Biochemist: The target is a PD(D/E)XK endonuclease domain-containing protein from Rhodobacterales, and the binder is a 67-residue minibinder.

Target sequence: MVKDYKRYRVAQMGESLVVAELGRNGIVATSFSGNLPEADIVATCDGKTLLLQVKTMSGTSTHVKAEDLLDIELDFPKQTVTPKPALGNPDLIFVYVQLGDNLAGVKFYILTQLQLQEIIFDGYKNYLDKNDGERPRNKESKHASISIDQLANFEGNWDLIKERLGMPLDQT

Starting design: GDDDDDDDDDEDDEEIFKIVFKLMRELIARLARRIASDDDGSASSRFTRRVLAEAEELLREFEREDQ

Backbone model:
């Protein structure tokens, strides 16, 4: 029995929540049933499409694969880090889903891959700088995570998706 | 917060699964209520029915695996 099986089901729940919430915002969306490496959801409005990737958090933080966004060079016991100069789709939209005890408690954080890269780079660089270019314990670790504090400015940012799809924003 | 270098949170998986089951049932109930009140054949209504069908299928898969 594969331990990652539960994580796959948690990811499917996050995708269902995003699709349903997009619908509440007037946006038609479809989850890919296949294994597309670039996106989980296609959102569409009036002939325009937007690709979304969903990351589900059961708590206040989740793992991020730093090497998807950063170039990390090991020179033991130090590391150097730079943002990757070319991302496959820098405009890819990430939706982080923070699960709650009920539907009303679920929160969504919406940002671009470039914004995500900036957050992860800043956190990783700051962590190294605090310890003279070294990870404090395992010197070869490339571990990174993202927290709701780092995502706070993106909570409920459905307007990013609406703007990219050419939809009118709320007038209230 | 501070990142840990090498931590794994394996103990959260069971609690996460309980939350997922609860949220899926709540989502299904909310979608069903929207259909019962707004079933007018519109594109929005058809989309809601599709999302409900997908959520119900996913819950059946979860329940089958939890045997």
């Amino acid at each position: 029995m594969v331990k990652d099986y539960k994580r796959y089901r948690v990811a499917q729940m996050g995708e269902s929540l995003v699709v349903a919430e997009l619908g509440r915002n007037g946006i038609v969306a479809t989850s890919f049933s296949g294994n597309l490496p670039e996106a989980d959801i296609v959102a569409t409005c009036d002939g325009k499409t937007l690709l979304l990737q969903v990351k589900t958090m059961s708590g206040t933080s989740t793992h991020v694969k730093a090497e998807d966004l950063l170039d990390i060079e090991l020179d033991f016991p130090k590391q150097t880090v730079t943002p990757k100069p070319a991302l496959g789709n820098p405009d890819l939209i990430f939706v982080y889903v923070q699960l709650g005890d009920n539907l009303a408690g679920v929160k969504f954080y919406i940002l671009t891959q470039l914004q995500l890269q900036e957050i992860i780079f800043d956190g990783y660089k700051n962590y190294l700088d605090k310890n003279d270019g070294e990870r404090p314990r395992n010197k070869e670790s490339k571990h990174a995570s993202i927290s709701i504090d780092q995502l706070a400015n993106f909570e409920g940012n459905w307007d990013l998706i609406k703007e990219r799809l050419g939809m009118p924003l709320d007038q209230t | 917060g501070d990142d840990d270098d090498d931590d794994d949170d394996d103990e959260d998986d069971e609690e996460i699964f309980k939350i997922v089951f609860k949220l899926m049932r709540e989502l299904i109930a909310r979608l069903a209520r929207r259909i019962a009140s707004d079933d007018d054949g519109s594109a929005s209504s058809r989309f809601t029915r599709r999302v409900l069908a997908e959520a119900e299928e996913l819950l059946r898969e979860f329940e089958r695996e939890d045997q």

How does this design sit?

Structural biologist: Every structure and outcome here comes from computation, not measurement. The binder lays two helices against the target. Its first brings Val20, Leu23, Met24 and Leu27 to a surface that includes target Met13, Ala20 and Leu103. Its second places Phe47 and Val51 by target Val19, while an acidic N-terminal tail reaches the loop around target Arg137.

Biochemist: The first round changes binder leucine 27 to tryptophan. What happens?

Structural biologist: Predicted affinity is far lower. Leu27 nestles against target Ser16, Ala20 and Leu103, whereas the variant cannot be placed with confidence. The indole is probably too bulky for that space, and the starting design remains our template, the best so far.

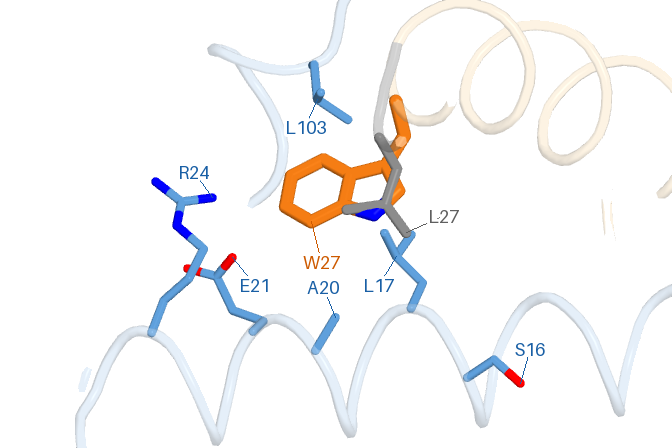
Leucine 27 to tryptophan near target Ser16, Ala20 and Leu103, with the old side chain gray, the new one orange and target residues blue. Throughout, dashed lines are the polar contacts of just the one model drawn; the text counts only contacts that most of the models share.

Biochemist: What about arginine 34 to glutamate?

Structural biologist: That is expected to help. Arg34, on the first helix, only grazes target Gly23 and Arg24, while Glu34 forms a salt bridge with Arg24. Trading a like charge for an opposite one plausibly explains the gain, and Glu34 enters the template.

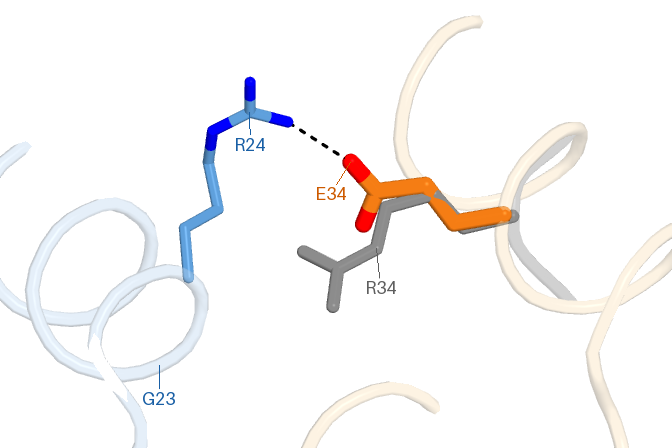
Arginine 34 to glutamate, with target Gly23 and Arg24.

Biochemist: And then glutamate 34 to valine?

Structural biologist: It is predicted to be strongly deleterious. Valine cannot pair with target Arg24, and no reliable binding arrangement emerges. Arginine lacks that bridge too, so valine's poor helix propensity may add to the damage. Glu34 stays.

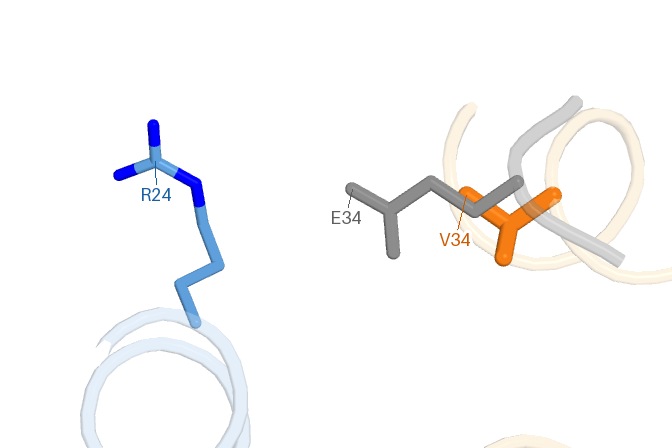
Glutamate 34 to valine, with target Arg24.

Biochemist: How does phenylalanine 47 to tyrosine fare?

Structural biologist: Predicted affinity is higher. Both rings lie against target Gly23, Val28 and Ala29, but tyrosine also hydrogen-bonds to the backbone of Val19 and Ala29. Its hydroxyl seems to suit the junction of target helix and strand, where main-chain groups are within reach. Binder Asp5 also picks up contacts with target Arg135, Pro136 and Arg137. Tyr47 is carried forward.

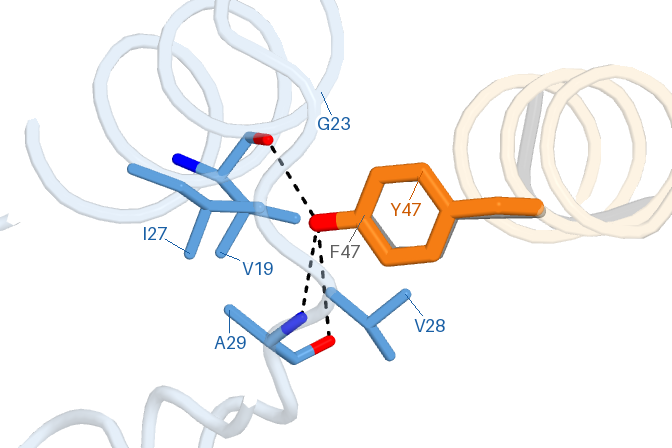
Phenylalanine 47 to tyrosine, with target Val19, Gly23, Val28 and Ala29.

Biochemist: In the tail, what does aspartate 7 to tyrosine do?

Structural biologist: The replacement is predicted to be neutral. Asp7 merely brushes target His143; tyrosine rests against it, but binder Asp5 loses its contacts. The template is unchanged.

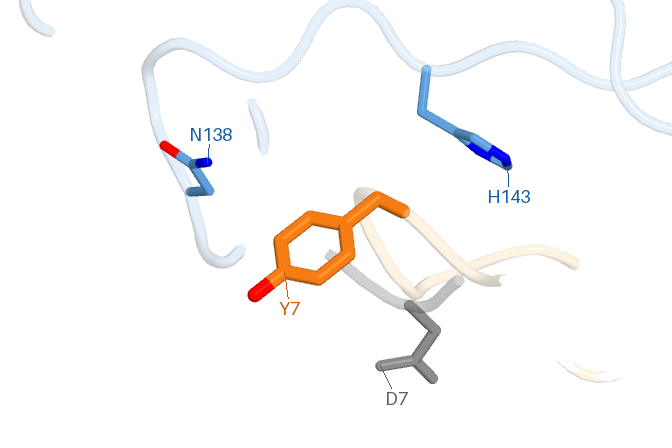
Aspartate 7 to tyrosine near target Asn138 and His143, with the old binder overlaid on the new pose.

Biochemist: Next comes arginine 50 to histidine.

Structural biologist: Predicted affinity hardly moves. Arg50, on the second helix, hydrogen-bonds to the backbone of target Ala29, while the shorter histidine finds no stable partner. The Asp5 contacts disappear here too, so neither they nor that bond seem essential. Arg50 remains.

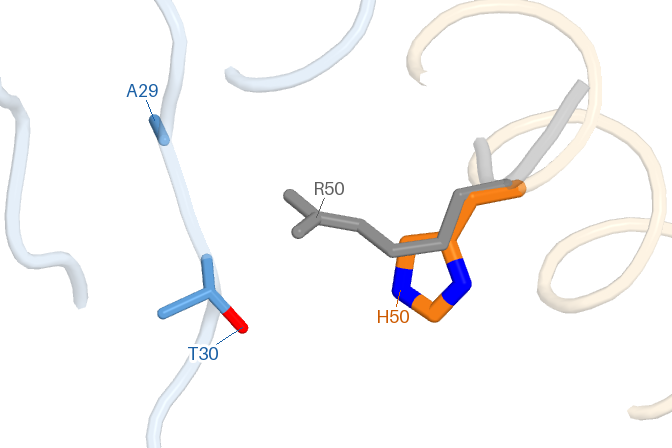
Arginine 50 to histidine, with target Ala29 and Thr30.

Biochemist: And arginine 50 to methionine?

Structural biologist: This is expected neither to help nor to hurt. Methionine only skims target Ala29, without the hydrogen bond, and Asp5 again lets go. The position appears tolerant, and the template keeps arginine.

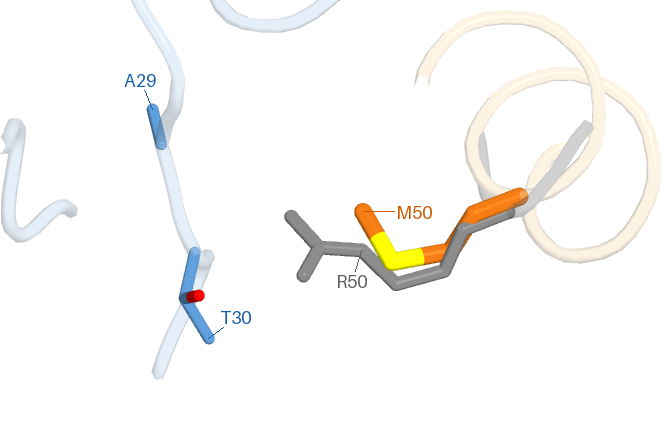
Arginine 50 to methionine, with target Ala29 and Thr30.

Biochemist: What comes of leucine 23 to glutamate?

Structural biologist: It is expected to hurt badly. Leu23 reaches from the first helix into target Met13, Leu99, Asn102 and Val106; with glutamate, the model settles on no trustworthy complex. Burying a charge in this largely nonpolar patch is probably too costly, so leucine stays.

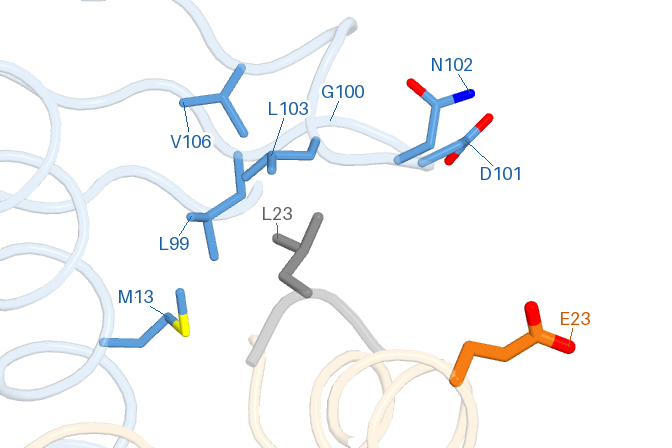
Leucine 23 to glutamate, overlaid on the earlier design's pose, with target Met13, Leu99, Asn102 and Val106.

Biochemist: How about phenylalanine 17 to leucine?

Structural biologist: That is predicted to be beneficial. In the template, Phe17 on the first helix contacts only target Lys6, whereas Leu17 meets both Lys6 and Arg9. Binder Val20 also gains Arg9, and binder Glu61 hydrogen-bonds to target Tyr8, though the Asp5 contacts go. The smaller side chain may fit better along the aliphatic stems of those basic residues. Leu17 joins the template.

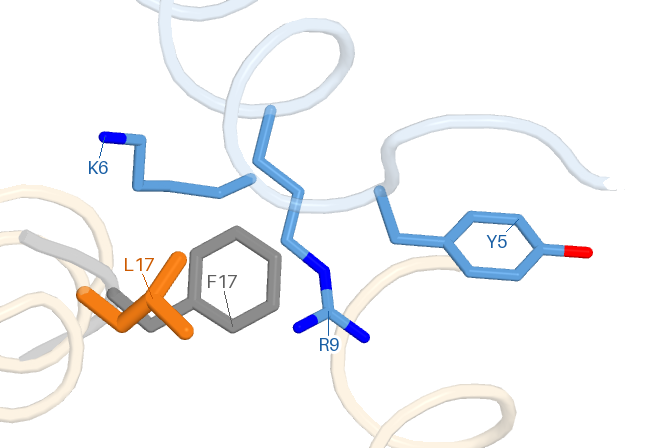
Phenylalanine 17 to leucine, with target Tyr5, Lys6 and Arg9.

Biochemist: What follows from aspartate 4 to leucine?

Structural biologist: Predicted affinity is about the same. Asp4 hydrogen-bonds to the backbone of target Arg137, and leucine makes no lasting contact. That tail bond looks dispensable, and the template stands.

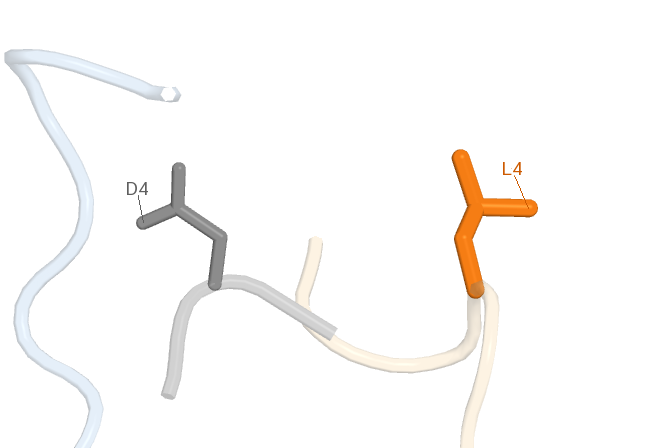
Aspartate 4 to leucine, with the old binder overlaid on the new pose and no target residue close enough to draw.

Biochemist: Suppose we take tyrosine 47 to phenylalanine on this template.

Structural biologist: The reversal is expected to hurt. The ring still touches target Val19, Gly23 and Val28, but both backbone hydrogen bonds vanish, and binder Leu23 loses target Met13 amid other shifts. Both directions of this replacement point to the hydroxyl's value, so Tyr47 is retained.

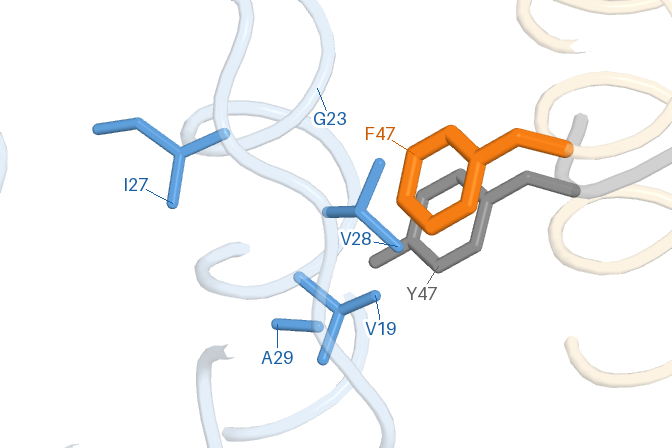
Tyrosine 47 to phenylalanine, with target Val19, Gly23, Val28 and Ala29.

Biochemist: And aspartate 7 to tyrosine, now with Leu17 present?

Structural biologist: It is again predicted to be neutral. Neither residue engages the target consistently this time, although binder Val20 loses target Arg9. Asp7 stays.

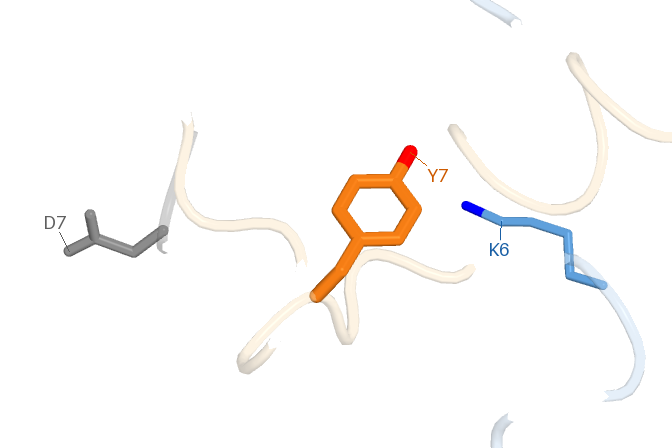
Aspartate 7 to tyrosine near target Lys6, with the old binder overlaid on the new pose.

Biochemist: What about its neighbor, aspartate 8 to glutamine?

Structural biologist: Predicted affinity is lower. Asp8 just brushes target Ser61 and glutamine holds nothing steadily, which explains little. Elsewhere, the first helix gains contacts with target Val10 and Leu99 but loses some with Lys6 and Arg9, including binder Asp13's salt bridge to Lys6. The effect may be indirect, and the template keeps Asp8.

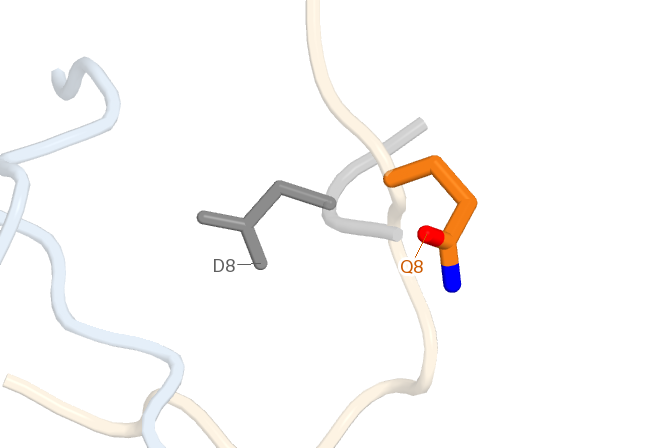
Aspartate 8 to glutamine, with the old binder overlaid on the new pose and no target residue close enough to draw.

Biochemist: How does leucine 27 to valine do?

Structural biologist: It is predicted to be highly deleterious. Leucine touches target Ser16 and Ala20; valine loses both and meets Leu103 instead, while binder Leu23 parts from target Met13. Valine is probably too short to fill the space, so Leu27 remains.

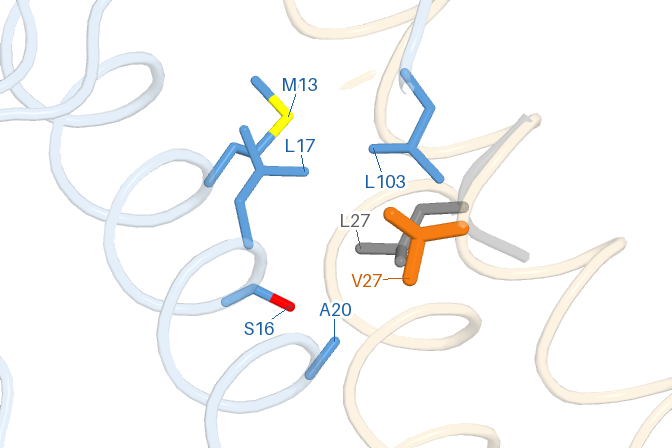
Leucine 27 to valine, with target Met13, Ser16, Ala20 and Leu103.

Biochemist: And glutamate 61 to aspartate?

Structural biologist: No real change in affinity is predicted. Glu61, on the second helix, leans on target Tyr8 and hydrogen-bonds to it, while the shorter aspartate scarcely reaches. That contact apparently adds little, and the template is unaltered.

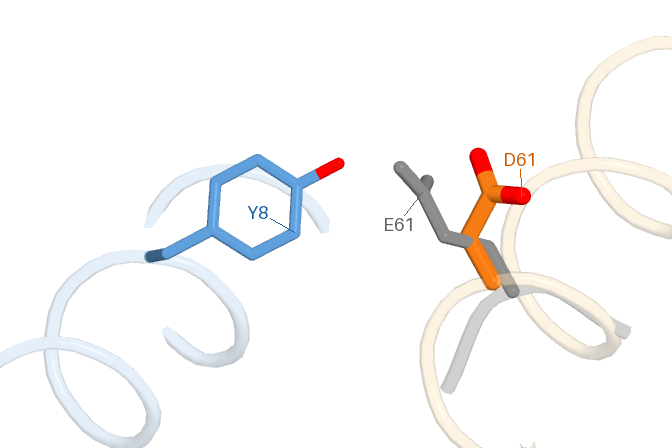
Glutamate 61 to aspartate, with target Tyr8.

Biochemist: What does leucine 27 to isoleucine give?

Structural biologist: This is expected to hurt, though less than valine. Isoleucine keeps target Ala20 and adds Leu103, but loses Ser16; binder Asp3 also gains a salt bridge to target Arg137. Since isoleucine matches leucine in size, shape seems to matter too, and branching near the backbone may suit this helical site poorly. Leu27 is kept.

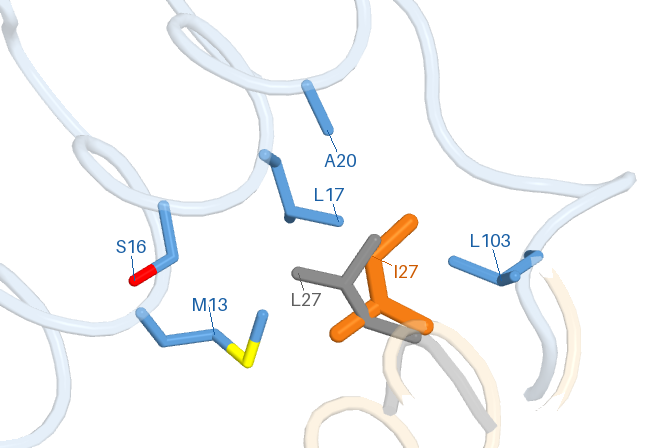
Leucine 27 to isoleucine, with target Met13, Ser16, Ala20 and Leu103.

Biochemist: Which design comes out best overall?

Structural biologist: The one carrying arginine 34 to glutamate, phenylalanine 47 to tyrosine and phenylalanine 17 to leucine. Its predicted affinity is far higher than the starting design's, and its interface is modelled with confidence.

Final design: GDDDDDDDDDEDDEEILKIVFKLMRELIARLAREIASDDDGSASSRYTRRVLAEAEELLREFEREDQ

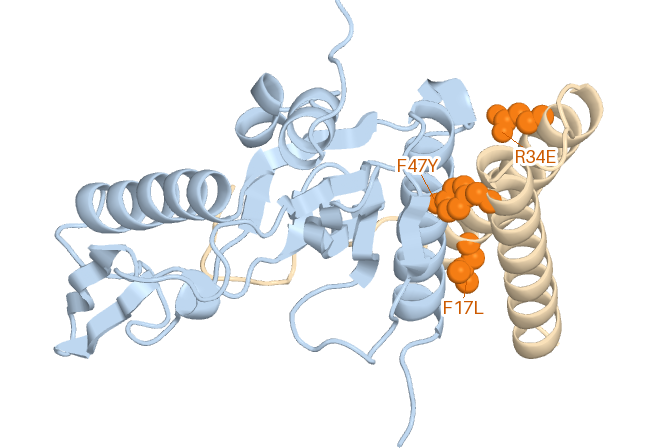
The whole final complex, with the target pale blue, the binder pale orange and side chains that differ from the start as orange spheres.

Biochemist: So what does this target want from a binder?

Structural biologist: The predictions favor a closely fitted nonpolar core, with binder Leu23 against target Met13, Leu99 and Val106, and Leu27 against target Ser16 and Ala20. Around it they favor leucine at binder position 17 alongside target Lys6 and Arg9, glutamate at 34 facing target Arg24, and tyrosine at 47 bonding to the target's backbone. Binder positions 4, 7, 50 and 61 tolerate the replacements tried, although Asp8 is better left alone. The predictions argue most against a negative charge at 23, valine at 34, and a bulkier, shorter or beta-branched side chain at 27.